Interviewer: The target is a MATH domain-containing protein from Araneidae: MSDDRTVAIIKEETCQGHRVCYDFSVNNIAARQTWPFKKIYQTHCKVLPTSWSFEMLFQYLPDNGNVSCYVTLSRTDTMNIPVKAFIWLRFSTANDQPFFVLPKIVTKDRMLPNDEIKESLLEILPFPEVGTSFNEELIVAVVIRIRHCHSKTDMDLAATACTDT

The starting minibinder is: NLRAEQIKEIMLRVADLIEDPEIRRLMKGWIIDEQPKVERAVERGLYDLEKLKEFIRKFAEQVGASPETLEKMLSIAEEIQ

Here is the predicted structure of the unmutated complex.
Amino acid sequence: MSDDRTVAIIKEETCQGHRVCYDFSVNNIAARQTWPFKKIYQTHCKVLPTSWSFEMLFQYLPDNGNVSCYVTLSRTDTMNIPVKAFIWLRFSTANDQPFFVLPKIVTKDRMLPNDEIKESLLEILPFPEVGTSFNEELIVAVVIRIRHCHSKTDMDLAATACTDT
Amino acid sequence: NLRAEQIKEIMLRVADLIEDPEIRRLMKGWIIDEQPKVERAVERGLYDLEKLKEFIRKFAEQVGASPETLEKMLSIAEEIQ
């Protein structure tokens, strides 16, 4: 049985799209050197189902004691109709100062199958000086939103209120 | 000598200048979630106007604010003197 940390997952459908939230913690990054995170997300949209591979790779930077993160969101279904993807990333620690790290926002319009969002977040902690090292729990919150897979009209024709799930 | 409630009000008003309503909503929620940390930092004397202005400049860059919008954001902070 894996000793991996529990990932909280919340999935929602609205008249404007589909959303998944991942909340998790990165521990012992200095000792581990790398910390991979991978999830498969399927929207199960009744109009245009899409599927996604989401990856984050956290890496300890020994030269300055900071952390980098590589983010990839790949569209893996075969439906040749474009959609819009949105990623919101939020980082915190238990002992950080207010506004420790700005949330990162990435969007990409007209994503087709096999298209990707790739982002490199270098030195995500605000203390990049040599001799300062990170050895705390990094709390990560991710929101992924997929839009333009259905319309408000599609939801209205299904005789479902936008807030029903 | 800023109070935590002043910092909250400033940052929420700064976020109101974000044009995209979804980004604006997420940023405002994040500002509210940061309030316990702001309260502790203010209590310890660790947060001042210059730090807040430095943060506002980074915030404006992140959301792609024009120079005009950045000036409006900074003027909101200046109101507390």
């Amino acid at each position: 049985m894996s000793d991996d940390r529990t990932v909280a997952i919340i999935k929602e459908e609205t008249c404007q799209g589909h959303r998944v939230c991942y909340d998790f913690s990165v521990n012992n990054i200095a000792a581990r050197q790398t910390w991979p995170f991978k999830k498969i997300y399927q929207t199960h949209c009744k109009v245009l189902p899409t599927s996604w591979s989401f990856e984050m790779l956290f890496q300890y930077l020994p030269d300055n004691g900071n952390v980098s993160c590589y983010v990839t969101l790949s569209r893996t279904d075969t439906m040749n109709i474009p959609v819009k993807a949105f990623i919101w990333l939020r980082f915190s620690t238990a002992n950080d100062q207010p506004f420790f790290v700005l949330p990162k926002i990435v969007t990409k319009d007209r994503m087709l199958p096999n298209d990707e969002i790739k982002e490199s977040l270098l030195e995500i902690l605000p203390f990049p000086e040599v001799g300062t090292s990170f050895n705390e729990e990094l709390i990560v919150a991710v929101v992924i939103r997929i839009r333009h897979c259905h319309s408000k009209t599609d939801m209205d024709l299904a005789a479902t209120a936008c807030t029903d799930t | 000598n800023l109070r935590a409630e002043q910092i909250k009000e400033i940052m929420l008003r700064v976020a109101d200048l974000i044009e995209d309503p979804e980004i604006r909503r997420l940023m405002k929620g994040w500002i509210i979630d940061e309030q316990p940390k702001v309260e502790r930092a203010v209590e310890r004397g660790l947060y001042d106007l210059e730090k807040l202005k430095e943060f506002i400049r980074k915030f404006a860059e992140q959301v792609g604010a024009s120079p005009e919008t950045l000036e409006k954001m900074l003027s909101i902070a200046e109101e507390i003197q």

Designer: Every structure and binding outcome here is computed, not measured.

Interviewer: Does K51R make this a better or a worse binder?

Designer: Neither; predicted binding stays comparable. Neither lysine nor arginine at this helix 3 position holds a steady target contact, so the starting sequence remains the working design.

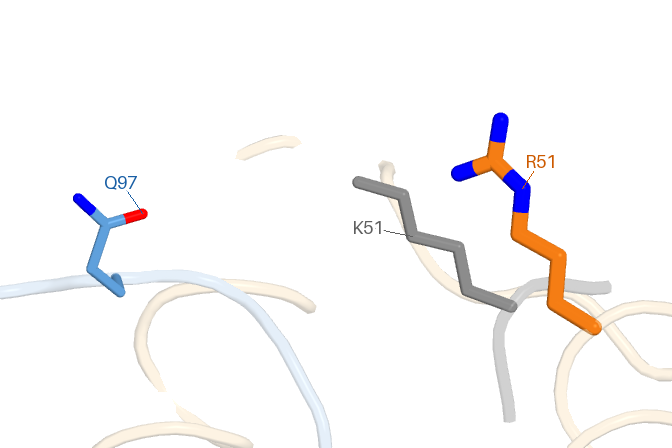
K51R near target Q97, with the old side chain gray, the new one orange and target residues blue. Here and below, any dashes link polar atoms that lie close in one sampled model; the text follows the consensus of the predictions, so the two can differ.

Interviewer: Should K37L with F55K be avoided?

Designer: Yes, predicted binding drops sharply, and the candidate cannot be placed confidently. Binder K37 had a salt bridge to target D96, and binder F55 lay against target F99 and L102. Losing the bridge or putting charge beside hydrophobic residues could each be responsible.

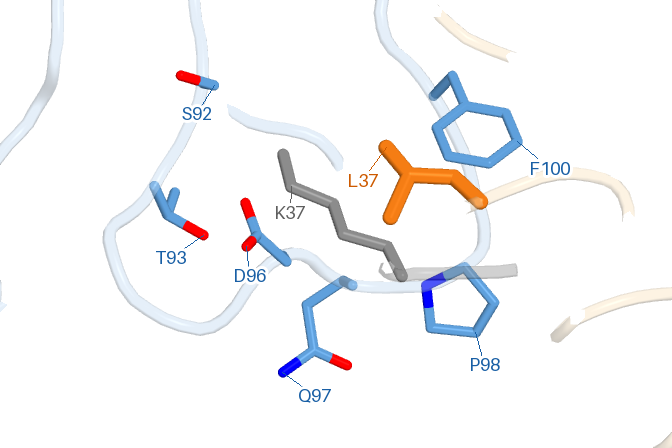
K37L beside target D96 and P98.

Interviewer: I'm considering ordering L26F with W30V. Does it bind better or worse than the working design?

Designer: Far worse in the prediction, with no reliable binding arrangement. On helix 2, L26 touched target F86 and W88, while W30 spanned target R90, F99, L102 and P103. Valine probably cannot fill tryptophan's space, though phenylalanine may also crowd its site.

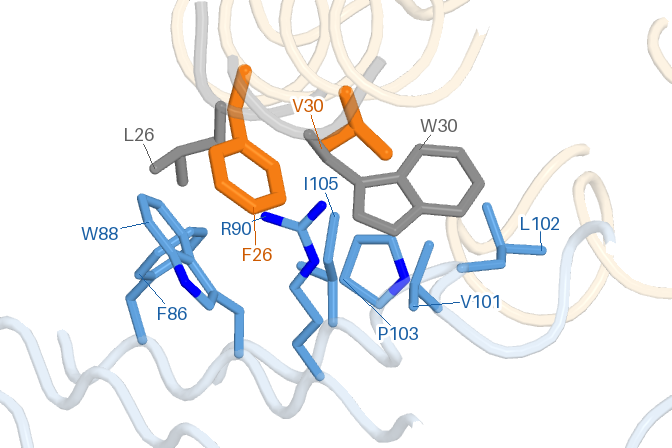
L26F and W30V among target F86, W88, R90 and L102.

Interviewer: Could you assess whether Q62E makes a better or a worse binder?

Designer: A better one, as modelled. This helix 3 glutamine hydrogen-bonded to the backbone of target P103. Glutamate lies along target L102 to K104, salt-bridges K104 and hydrogen-bonds to the I105 backbone. That charge pairing plausibly helps, and E62 joins the working design.

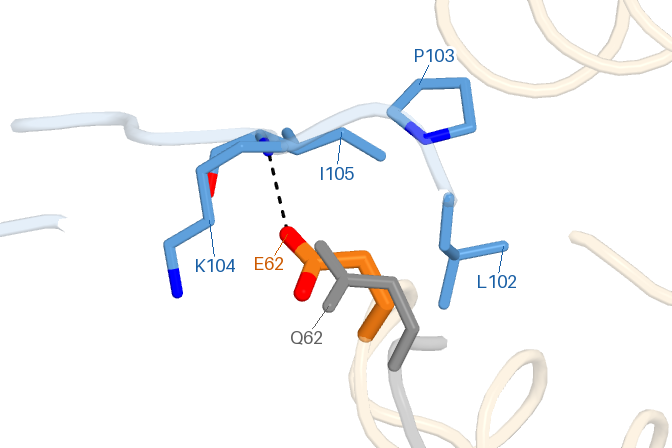
Q62E beside target L102, P103, K104 and I105.

Interviewer: Should I avoid E22K with Y47A?

Designer: Yes, expected binding falls steeply. Binder E22 formed salt bridges with target R19 and R145, whereas lysine puts positive charge near target R147. Alanine also loses the binder loop's contact with target F100, so either mutation may contribute.

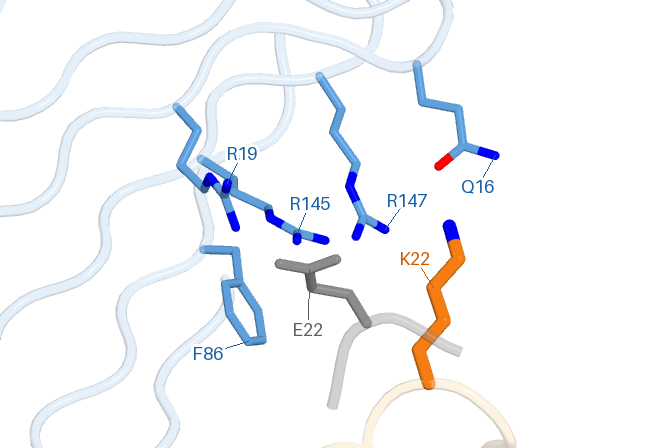
E22K near target R19, R145 and R147.

Interviewer: If I order L26G, will it bind better or worse?

Designer: Worse; predicted binding drops. Leucine rested against target F86 and W88, but glycine only grazes W88. That probably leaves the rings uncovered, and glycine may also loosen helix 2.

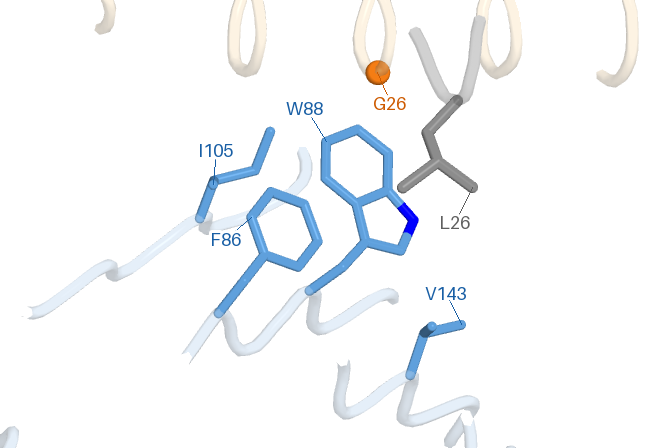
L26G facing target F86 and W88.

Interviewer: Do L26M and F59E make a better or a worse binder?

Designer: A worse one, by prediction. Methionine keeps leucine's contacts and adds target V143, while glutamate on helix 3 loses phenylalanine's contact with target L102. That loss is a plausible cause, but this candidate doesn't separate the mutations.

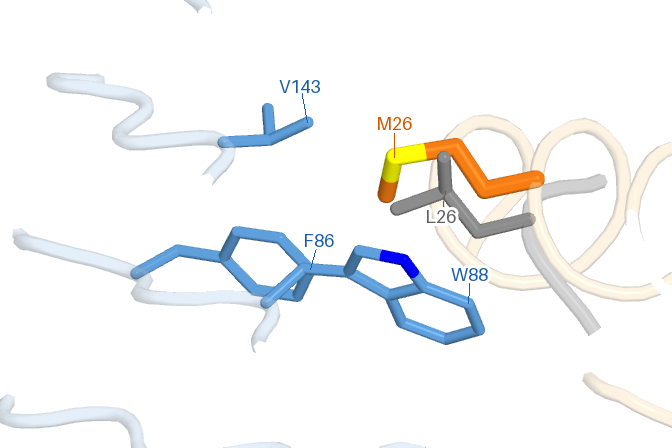
L26M beside target F86, W88 and V143.

Interviewer: Should F59Y be avoided?

Designer: Yes, computed binding drops. Both rings touch target L102, so the contacts don't explain it. Perhaps the added hydroxyl is poorly accommodated in hydrophobic surroundings.

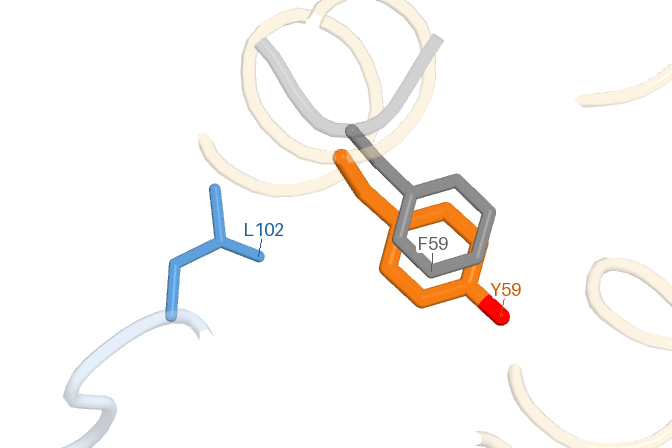
F59Y next to target L102.

Interviewer: Would a candidate with I23V, R40E and R44I bind better or worse?

Designer: Worse, the prediction says. Valine retains isoleucine's contacts with target F86 and I105. Farther along helix 2, R40E gives up a salt bridge to target D96, and R44I a faint contact with target P98. The lost bridge may matter, but no mutation is isolated.

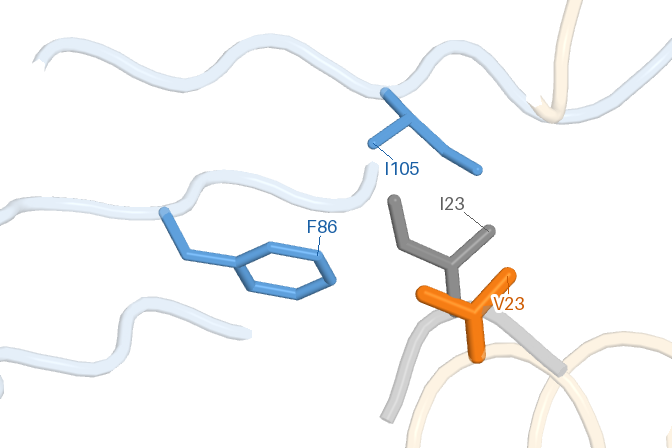
I23V against target F86 and I105.

Interviewer: Do L26V and F59N turn this into a better or a worse binder?

Designer: A much worse one, as predicted, with no trustworthy placement. Binder L26 had covered target F86 and W88, and binder F59 met target L102. A shorter, branched valine and a polar asparagine may weaken both hydrophobic contacts together.

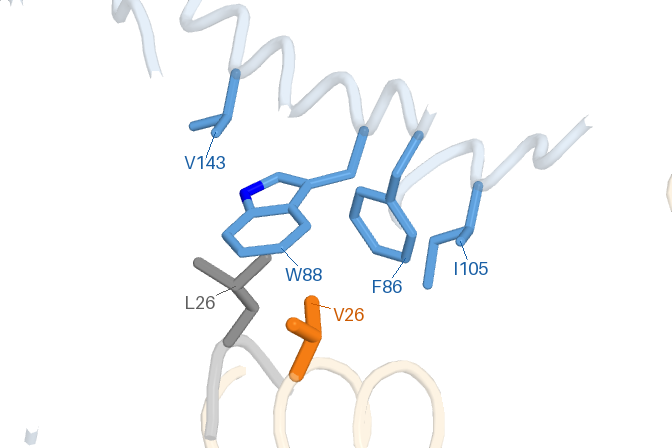
L26V near target F86 and W88.

Interviewer: Should E62W be avoided?

Designer: Yes, modelled binding falls sharply. Of glutamate's target partners, tryptophan keeps only L102, losing the K104 salt bridge and the I105 backbone hydrogen bond. The binder also shifts, possibly to accommodate the bulky ring.

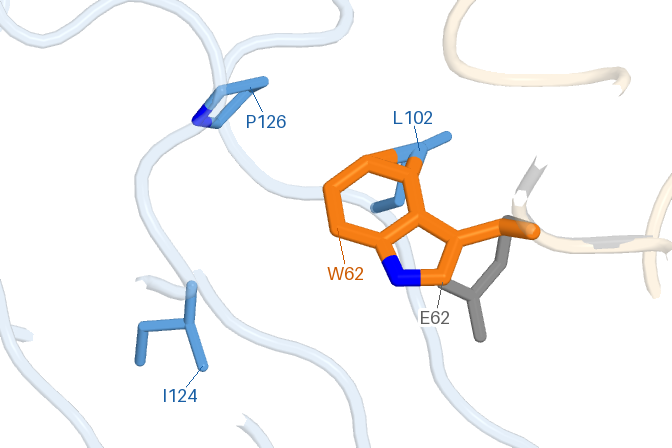
E62W near target L102, I124 and P126, with the old binder laid onto the new pose.

Interviewer: I'm weighing an order for E62P. Better or worse?

Designer: Worse; expected binding drops. Proline only brushes target P103 and I105. It cannot reproduce glutamate's salt bridge or hydrogen bond, and may distort helix 3.

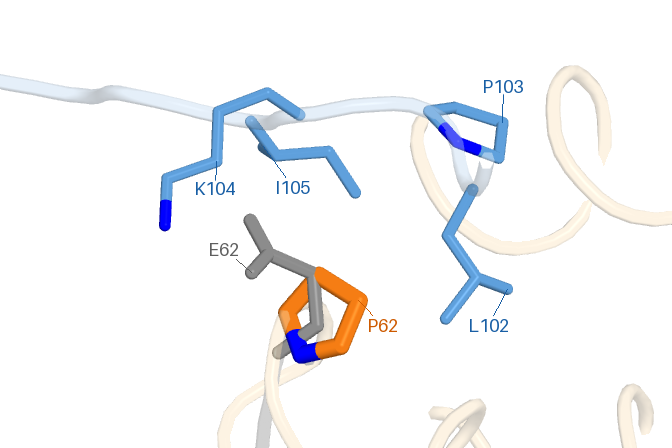
E62P beside target P103, K104 and I105.

Interviewer: Does M27Q make a better or a worse binder?

Designer: A better one, by prediction. This helix 2 methionine lay against target W88, P103 and I105. Glutamine keeps the P103 contact and hydrogen-bonds to W88, which may outweigh the lost packing. Q27 enters the working design.

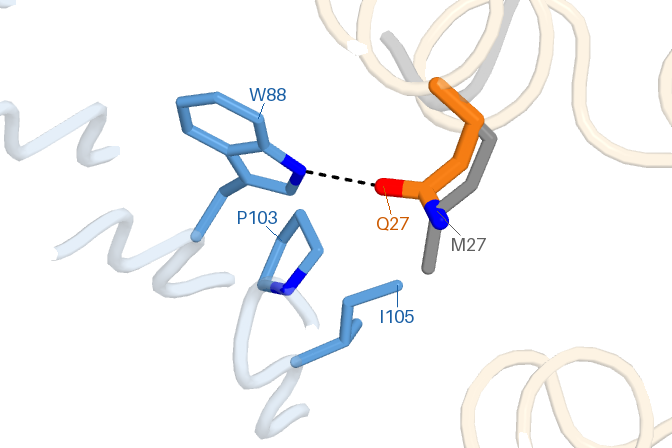
M27Q among target W88, P103 and I105.

Interviewer: Should R40K be avoided?

Designer: On its own, yes; predicted binding drops. Arginine scarcely reached target D96, whereas lysine forms a salt bridge with it, so the contacts don't account for the decline.

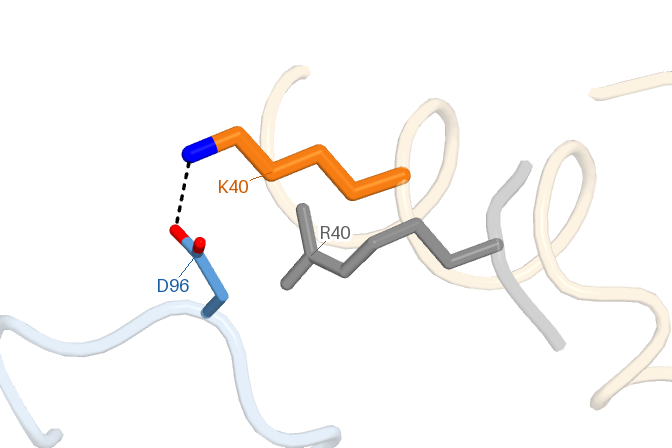
R40K near target D96.

Interviewer: Would R40K together with F55L bind better or worse?

Designer: Better; computed binding improves. Binder K40 has no steady contact here, and leucine on helix 3 touches target F99 and L102 as phenylalanine did. Since R40K alone hurt, F55L appears responsible, perhaps through an easier fit. Both carry forward.

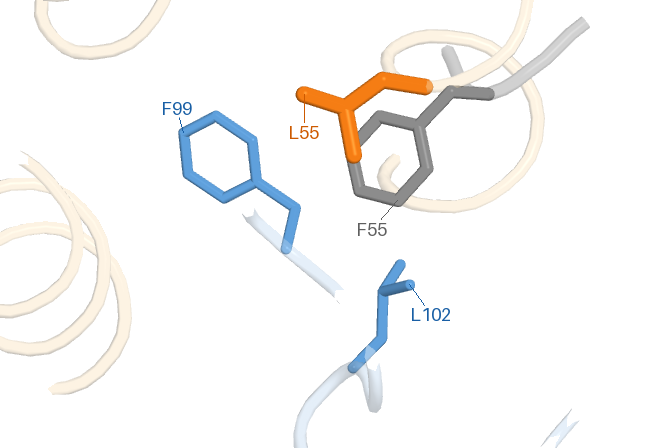
F55L against target F99 and L102.

Interviewer: Could you assess Y47M, F59L and E62D together?

Designer: They give a better predicted binder, in a shifted position. Binder residue 47 trades target P98 for F100 and F127, a hydrophobic pair suited to methionine. Binder residue 59 still makes only glancing contact. Aspartate keeps the salt bridge to target K104 and regains the I105 backbone hydrogen bond, lost in the previous candidate. All three join the working design, with no separate credit.

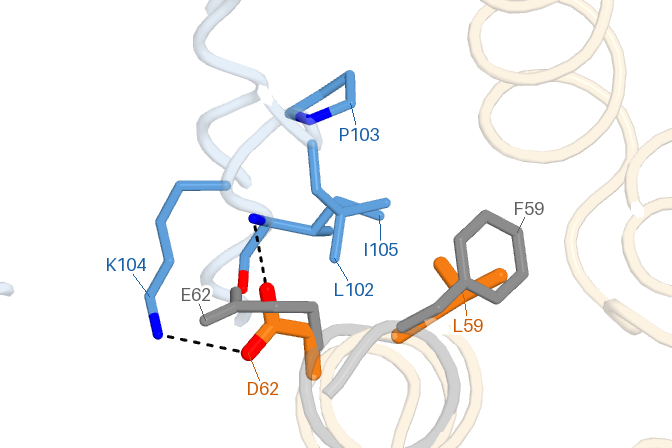
E62D and F59L near target L102, K104 and I105, with the old binder laid onto the new pose.

Interviewer: Should M47I be avoided?

Designer: Not necessarily; it's predicted to be neutral. Isoleucine keeps target F100 but loses F127, while binder I7 and L52 gain contact with target F100, possibly compensating. M47 stays.

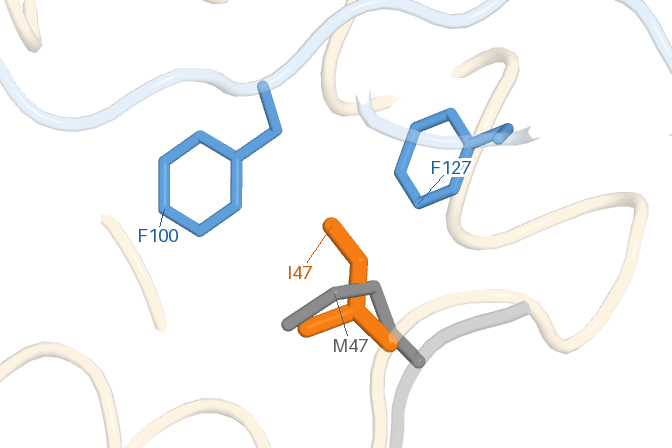
M47I beside target F100 and F127.

Interviewer: If I order E34R with K40R, will it bind better or worse?

Designer: Far worse, as modelled. Binder E34 salt-bridged target R90 and hydrogen-bonded to S92; arginine reaches target F100 but brings like charge beside R90. K40R keeps target P98 while losing D96 and Q97. Repulsion seems likely, though both mutations may contribute.

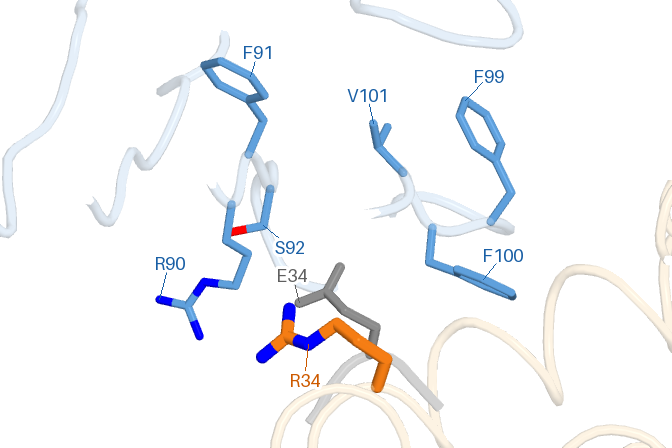
E34R near target R90, S92 and F100.

Interviewer: Which design is best overall?

Designer: The one carrying M27Q, R40K, Y47M, F55L, F59L and Q62D. It is predicted to bind far better than the start, with a confident interface: NLRAEQIKEIMLRVADLIEDPEIRRLQKGWIIDEQPKVEKAVERGLMDLEKLKELIRKLAEDVGASPETLEKMLSIAEEIQ

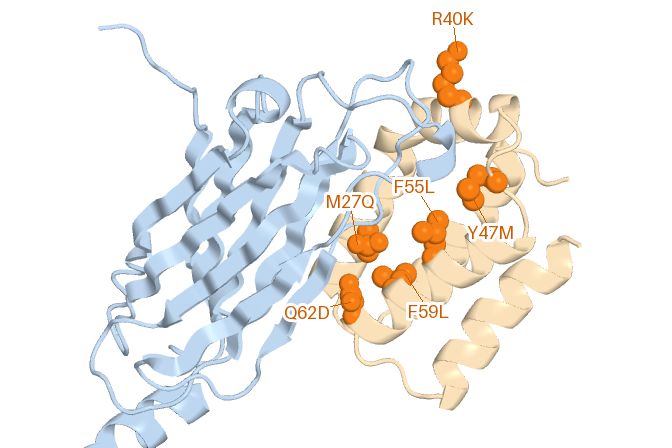
The final complex, with the target pale blue, the binder pale orange and side chains that differ from the start as orange spheres.

Interviewer: What does this target want from a binder?

Designer: The predictions favor a hydrophobic face on helix 2, with binder I23, L26 and W30 covering target F86, W88 and the stretch around P103, and binder Q27 hydrogen-bonding to target W88. Binder M47 and L55 add nonpolar contact with target F100.

They also favor acidic side chains opposite the target's positive charges: binder E22 by target R19, R145 and R147, binder D33 and E34 by target R90, and aspartate or glutamate at binder position 62 by target K104.

In the binder, they disfavor glycine at 26, tyrosine at 59, and tryptophan or proline at 62. Less certainly, because these mutations came in combinations, they argue against positive charge at 22, 34 or 55, shrinking W30, and glutamate or asparagine at 59.